The target was cytidine deaminase from Microcystis, an enzyme that converts cytidine to uridine. Its binding site combined aromatic loop residues with a stretch of exposed backbone, and the starting design was an 84-residue, three-helix minibinder.

Target sequence: MTLSEQERQQLCDTAREVAKLSYSPYSRFRVGAAVLTDKKIYAGTNVENASYGLSLCAERATLAQIIAAGDREVRAIAIACIDGKNDISQLTPCGACRQWIAELAPQAEIIVCGTQQNYRFNLSDLLPFSFRF

Starting binder: GKEEQIEYYENYIKELENRLKKYRKKKPSGSLVYQGMKALGDLSMIARNLSRIGGEKAEKLAERALNYKEAYEEFIEEVVKALQ

A model of the two together, with the target as the first chain:
């Protein structure tokens, strides 16, 4: 249930490595995500689009892979950017990603990977009233 | 409940409005494009969820979110062109 610091570091390293594969020609801001389930680690990147609102955050790209693999039990989601200054306020999940996390991984620890230290959140820190019908 | 959801979205719309005002004062950068793209996704989700909740306040807020989505689209295009 609780992650070790070694697991957290591994997730952040994975997120940074996969970020190199990002499709981000408009922002030039390469972002990666690493998601730990009970079974393994999945990795994904942001994927931008010329229709800017169709751009997909790394968190959502990675969660989609987990569903496609038939996996469900998400323990942690790590996000890293390998471009510019790593200001954590720019890397916390956006509202759309918070809503996806509420739906698919509500118990996950959220890790924002900084250059000096990592910052940890749970969903309620970021989205106290998720949308539900 | 519904009232808490509406208040949360109202506050988030205000936050995104304030961010746009600050971004317009900043030097163009990839970071602004990235933040703008995230805001577009957020405003789309907010508008749809408010419309599903329904009611006069929620519908007015959904329209406000869509107006700011258009403003962010224009802003992103301006920044992208400035970076070329």

Binder helix 2 ran along the site, from target Tyr26 past Gly95 to Phe131. Helix 1 lay against target residues 127 to 131, and helix 3 met target Tyr52. Nothing was measured: all structures and binding effects were computed.

## Variant 1

Introduced together, Glu4 to Asn, Gln5 to Ile, Tyr12 to Leu and Met37 to Thr were predicted to impair binding. Met37 had reached target Tyr26, Glu48, Tyr52 and Ser55, while the shorter Thr only grazed the last two. Leu12 lost the tyrosine's packing and backbone hydrogen bond at target Gly95. Either loss could have mattered.

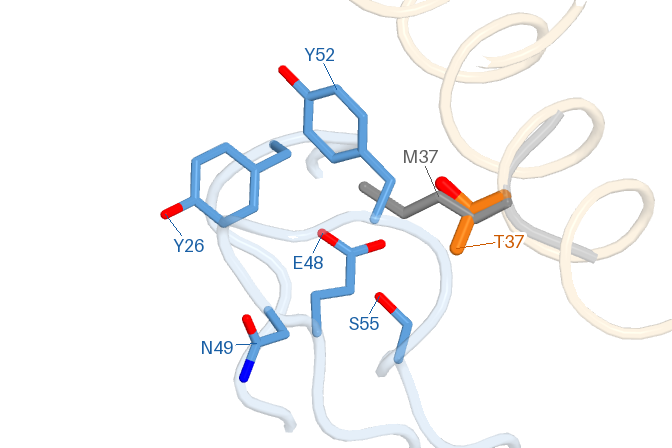
Met37 to Thr near target Tyr26, Glu48 and Tyr52, with the old side chain gray, the new one orange and target residues blue. Only one of the repeated predictions is pictured each time, with dashes for its possible hydrogen bonds; the description keeps to bonds found in a majority of the models.

## Variant 2

With Tyr8 to Phe, Asp42 to Leu, Ile53 to Val and Ile76 to Leu, predicted binding fell far below that of the current lead, still the starting design. No reliable pose emerged. Asp42 had hydrogen-bonded to the backbone of target Gly95 and Ala96, which leucine's side chain cannot do, making it one plausible cause.

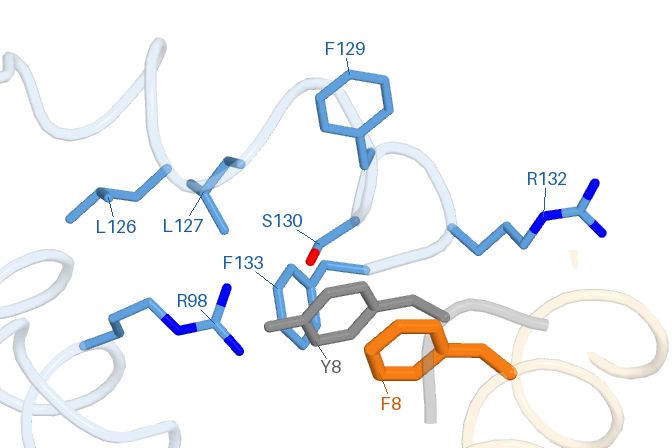
Tyr8 to Phe near target Leu126, Leu127 and Phe129.

## Variant 3

Modeling suggested that, upon changing Met37 to Asn, Asn49 to Met and Arg52 to Ala, the binder lost much of its affinity. The model could not place it with confidence. The original residues had touched both ends of the site: Met37 by target Tyr26, the others on target Phe131.

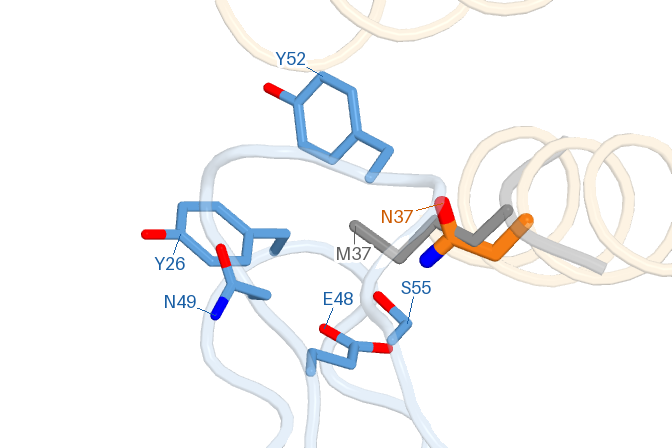
Met37 to Asn near target Tyr26, Glu48 and Tyr52.

## Variant 4

Predicted affinity for the Gly41 to Leu, Val80 to Leu variant went down. The new leucines packed on target Gly53 and Tyr52, respectively, but binder Leu40 lost its hold on Gly53. A side chain at position 41 may have crowded a close approach that glycine allowed.

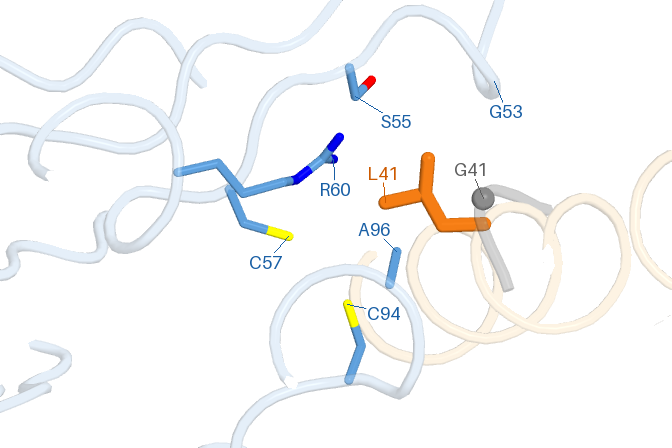
Gly41 to Leu near target Gly53, Cys94 and Ala96.

## Variant 5

In the computational screen, Glu7 to Lys with Tyr12 to Trp was predicted to strengthen binding. Trp12 gave up the hydrogen bond to target Gly95 but packed on both Gly95 and Arg98, and a broad indole suits an arginine neighbor. Binder Tyr9 and Gly41 gained hydrogen bonds to the backbone of target Phe129 and Ala96. Position 7 made no steady contact, so Trp12 seemed the likelier contributor. Both replacements were carried forward.

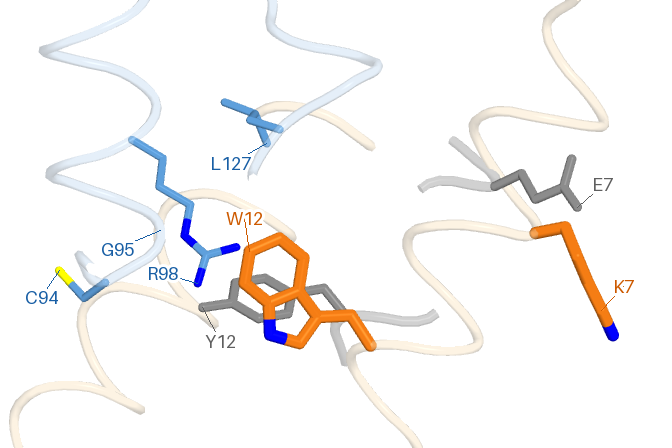
Tyr12 to Trp and Glu7 to Lys, with target Gly95 and Arg98.

## Variant 6

For Ser31 to Glu, Leu32 to Ala and Glu73 to Asp, binding was expected to be stronger than the current lead's. Position 31 stayed on target Phe29, position 32 remained off the interface, and Asp73 only brushed the target. Binder Tyr34 gained packing and a backbone hydrogen bond at target Gln90, so the benefit may have been indirect. All three were kept.

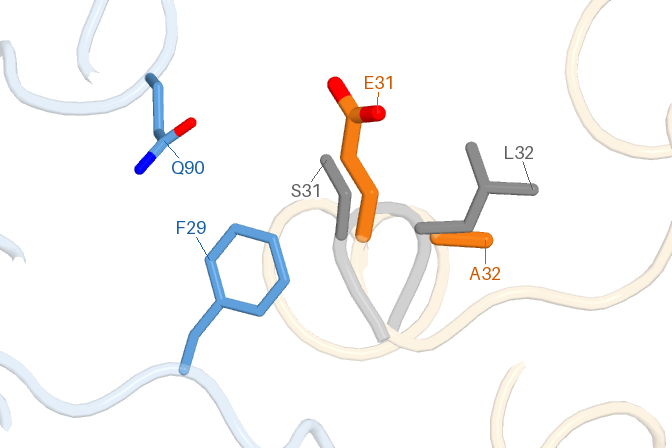
Ser31 to Glu and Leu32 to Ala, with target Phe29 and Gln90.

## Variant 7

Once introduced, Asn18 to Lys, Val33 to Ile, Arg48 to Ser and Glu77 to Asp improved predicted binding. Ile33 still packed on target Tyr26 and Ser27, perhaps more snugly, and Asp77 kept the hydrogen bond to target Tyr52. Positions 18 and 48 had no steady contacts. Binder Asn49 gained packing on target Phe131, but the contacts offered no clear explanation. This variant became the current lead.

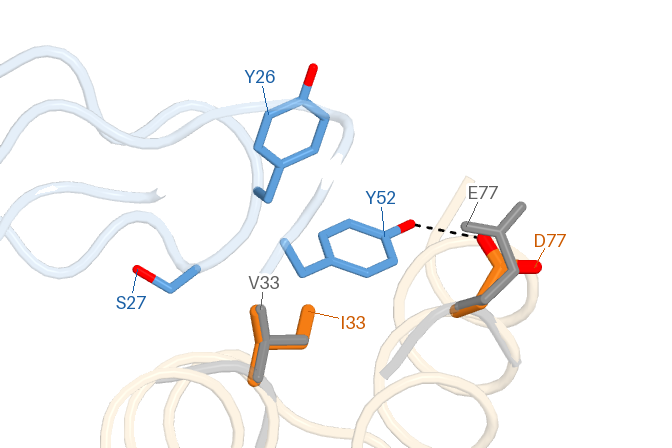
Val33 to Ile and Glu77 to Asp, with target Tyr26, Ser27 and Tyr52.

## Variant 8

The Glu31 to Thr, Gln35 to Tyr variant roughly matched the current lead in predicted binding. Glu31 had packed on target Phe29 and, in the lead's model, hydrogen-bonded to target Gln90; Thr31 merely grazed Phe29. Tyr35 added hydrogen bonds to target Ser89 and the Gln90 backbone. Gain and loss may have canceled, and neither replacement was kept.

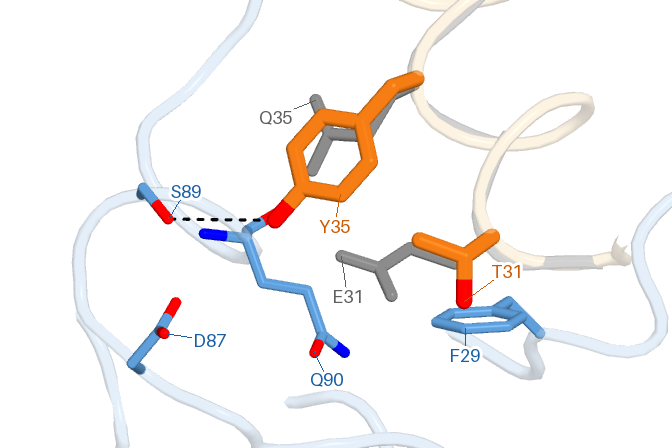
Gln35 to Tyr and Glu31 to Thr, with target Phe29, Ser89 and Gln90.

## Variant 9

Modeling indicated that Trp12 to Arg with Asp73 to Phe cost a great deal of affinity. Arg12 traded the indole's packing for a positive charge beside target Arg98, probably a repulsive pairing. Binder Met45 and Asn49 also lost their contacts with target Gln99. Phe73 packed on target Tyr52 without rescuing the design.

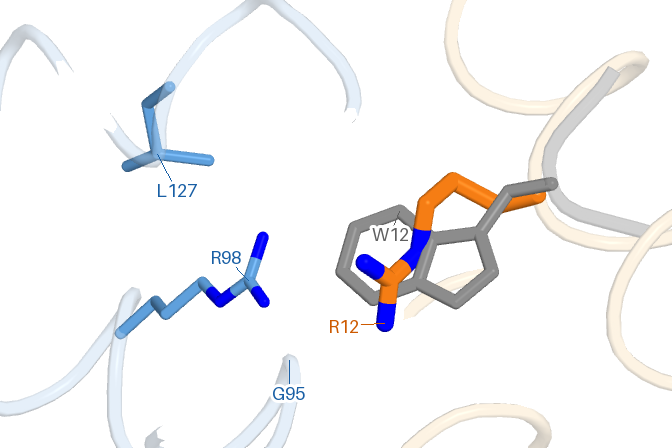
Trp12 to Arg near target Gly95 and Arg98.

## Variant 10

Predicted affinity dropped sharply with Tyr8 to Phe, Gln35 to Asn, Met45 to Trp and Asn49 to Gln. Lacking a hydroxyl, Phe8 lost the hydrogen bond to the target Leu126 backbone. Gln49 lost the one to target Gln99, and Asn35 hardly reached target Gln90. Trp45 added packing on target Leu127, apparently too little to compensate.

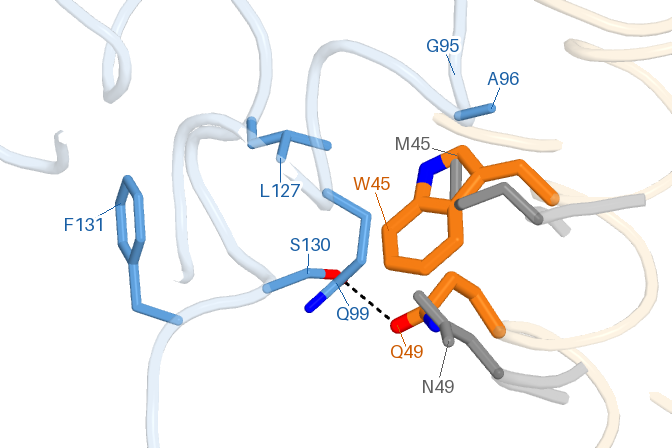
Met45 to Trp and Asn49 to Gln near target Gln99, Leu127 and Phe131.

## Variant 11

The screen predicted that Gly30 to Thr, Asn49 to Asp and Arg52 to Val would greatly weaken binding. Thr30 picked up target Ser27 and Arg28. However, Asp49 lost the hydrogen bond to target Gln99, and neither it nor Val52 packed properly on target Phe131, which probably loosened that end of helix 2.

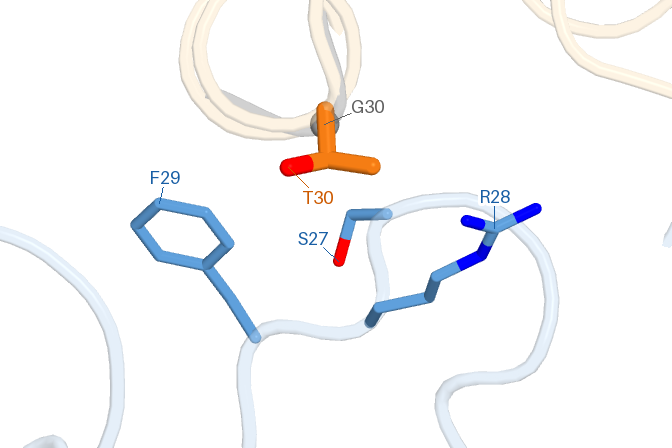
Gly30 to Thr near target Ser27, Arg28 and Phe29.

## Variant 12

For Tyr8 to Trp, Leu40 to Ile and Arg52 to Ala, expected binding was weaker than the current lead's. Trp8 still packed on target Pro128 and Phe129 but lost the bond to target Leu126. The beta-branched Ile40 drew back from target Tyr52 and Gly53, while Ala52 still touched target Phe131.

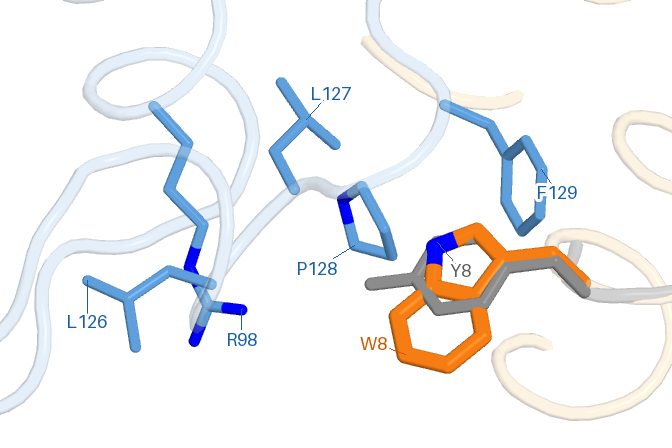
Tyr8 to Trp near target Leu126, Pro128 and Phe129.

## Variant 13

In combination, Lys38 to Arg, Met45 to Glu, Arg52 to Ala and Ile76 to Phe severely impaired predicted binding. Lys38 had hydrogen-bonded to the backbone of target Gln90 and Thr92; the bulkier Arg kept only Thr92. Glu45 put a charge where methionine had packed on target Gly95, possibly at a desolvation cost. Phe76 stayed on target Tyr52.

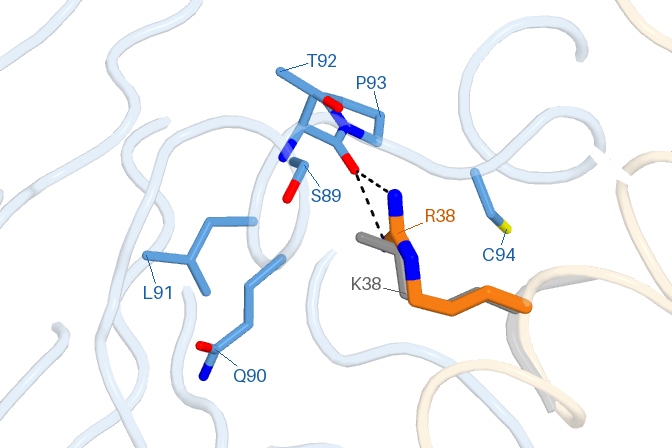
Lys38 to Arg near target Gln90, Thr92 and Cys94.

## Variant 14

The Trp12 to Arg, Gln35 to Phe, Asp77 to Glu variant underperformed the current lead in predicted binding. Arg12 again sat near the like-charged target Arg98. Phe35 lost touch with target Gln90, and Glu77 kept its hydrogen bond to target Tyr52 but not its packing. The drop was smaller than in variant 9, so the accompanying replacements mattered too.

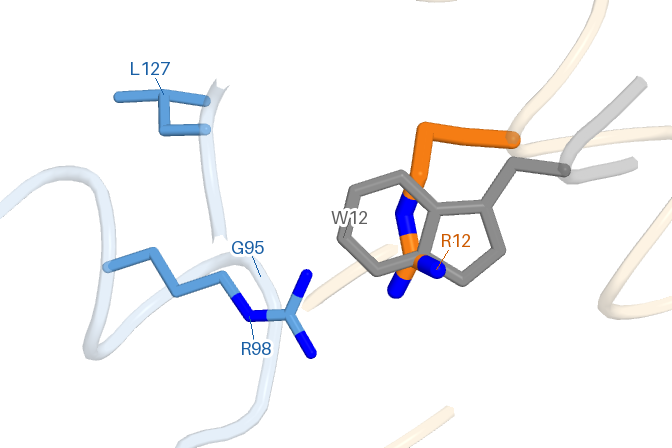
Trp12 to Arg beside target Gly95, Arg98 and Leu127.

## Variant 15

Modeling suggested a large loss of affinity upon changing Tyr8 to Glu, Met37 to Glu, Leu40 to Ile and Asp42 to Asn. Glu8 made no steady contact. Glu37 left target Tyr26 and Tyr52 and placed a negative charge near target Glu48, a likely penalty. Ile40 held its packing this time, and Asn42 shifted its backbone hydrogen bond from target Gly95 to Ala96.

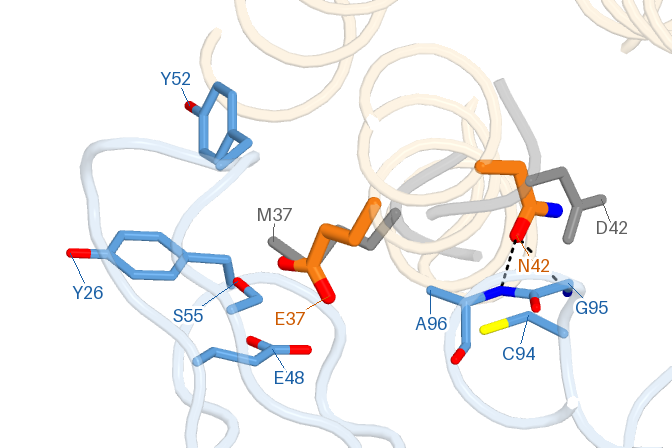
Met37 to Glu and Asp42 to Asn, with target Glu48, Tyr52, Gly95 and Ala96.

## Variant 16

Predicted affinity for the Ile33 to Trp, Arg52 to Ala variant went down steeply. Trp33 spread onto target Glu48 and Tyr52, while binder Met37 lost both of these and target Tyr26. The indole seemed to have displaced the methionine. Ala52 kept its contact with target Phe131, though it may have shared in the loss.

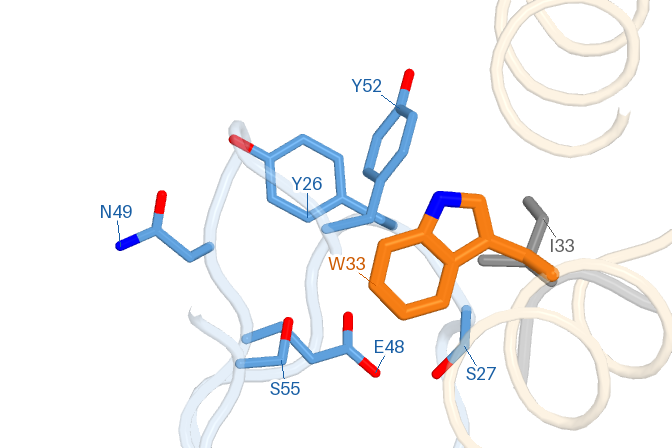
Ile33 to Trp near target Tyr26, Glu48 and Tyr52.

## Variant 17

In the screen, Tyr8 to Phe, Trp12 to Glu and Glu15 to Phe were predicted to weaken binding. Phe8 again lost the bond to target Leu126, and Phe15 found no steady partner. Glu12 scarcely touched target Arg98 despite its opposite charge, suggesting that this position needed ring packing more than charge pairing.

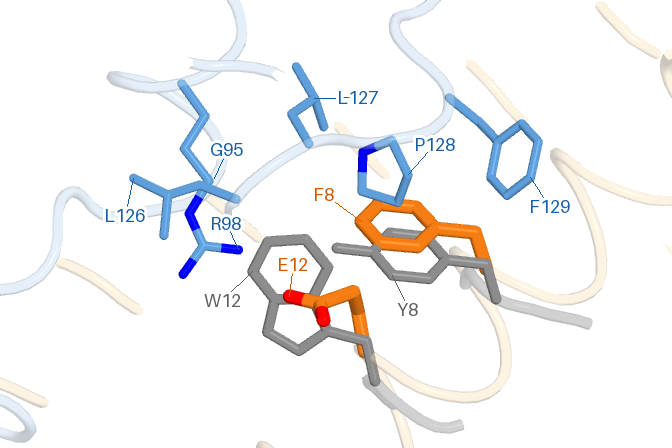
Tyr8 to Phe and Trp12 to Glu, with target Gly95, Arg98 and Leu126.

## The final design

The best design was variant 7, which included the replacements from variants 5 and 6. Its modeled interface was confident, and its predicted binding was far better than the starting design's.

Final binder: GKEEQIKYYENWIKELEKRLKKYRKKKPSGEAIYQGMKALGDLSMIASNLSRIGGEKAEKLAERALNYKEAYDEFIDEVVKALQ

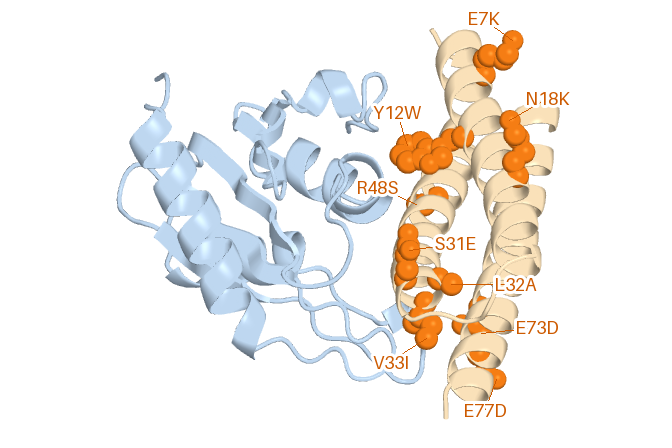
The final complex, with the target pale blue, the binder pale orange and side chains that differ from the start as orange spheres.

## What the predictions favored

Replacements always came in groups, so these preferences are inferences. On binder helix 1, the predictions favored Trp12 against target Gly95 and Arg98, and Tyr8, whose hydroxyl could reach the target Leu126 backbone.

On helix 2, they favored moderately sized hydrophobic residues, Ile33, Met37 and Leu40, around target Tyr26 and Tyr52. Lys38 and Asp42 supplied polar partners for the exposed backbone from target Gln90 to Gly95, while Gly41 left room for a close approach. Met45, Asn49 and Arg52 covered target Gln99 and Phe131. On helix 3, Ile76, Val80 and the hydrogen-bonding Asp77 surrounded target Tyr52.

The predictions disfavored designs with like charges beside target Arg98 or Glu48, short polar residues at binder position 37, or extra bulk at positions 33 and 41. Added packing did not help when existing hydrogen bonds or neighboring contacts were lost along with it.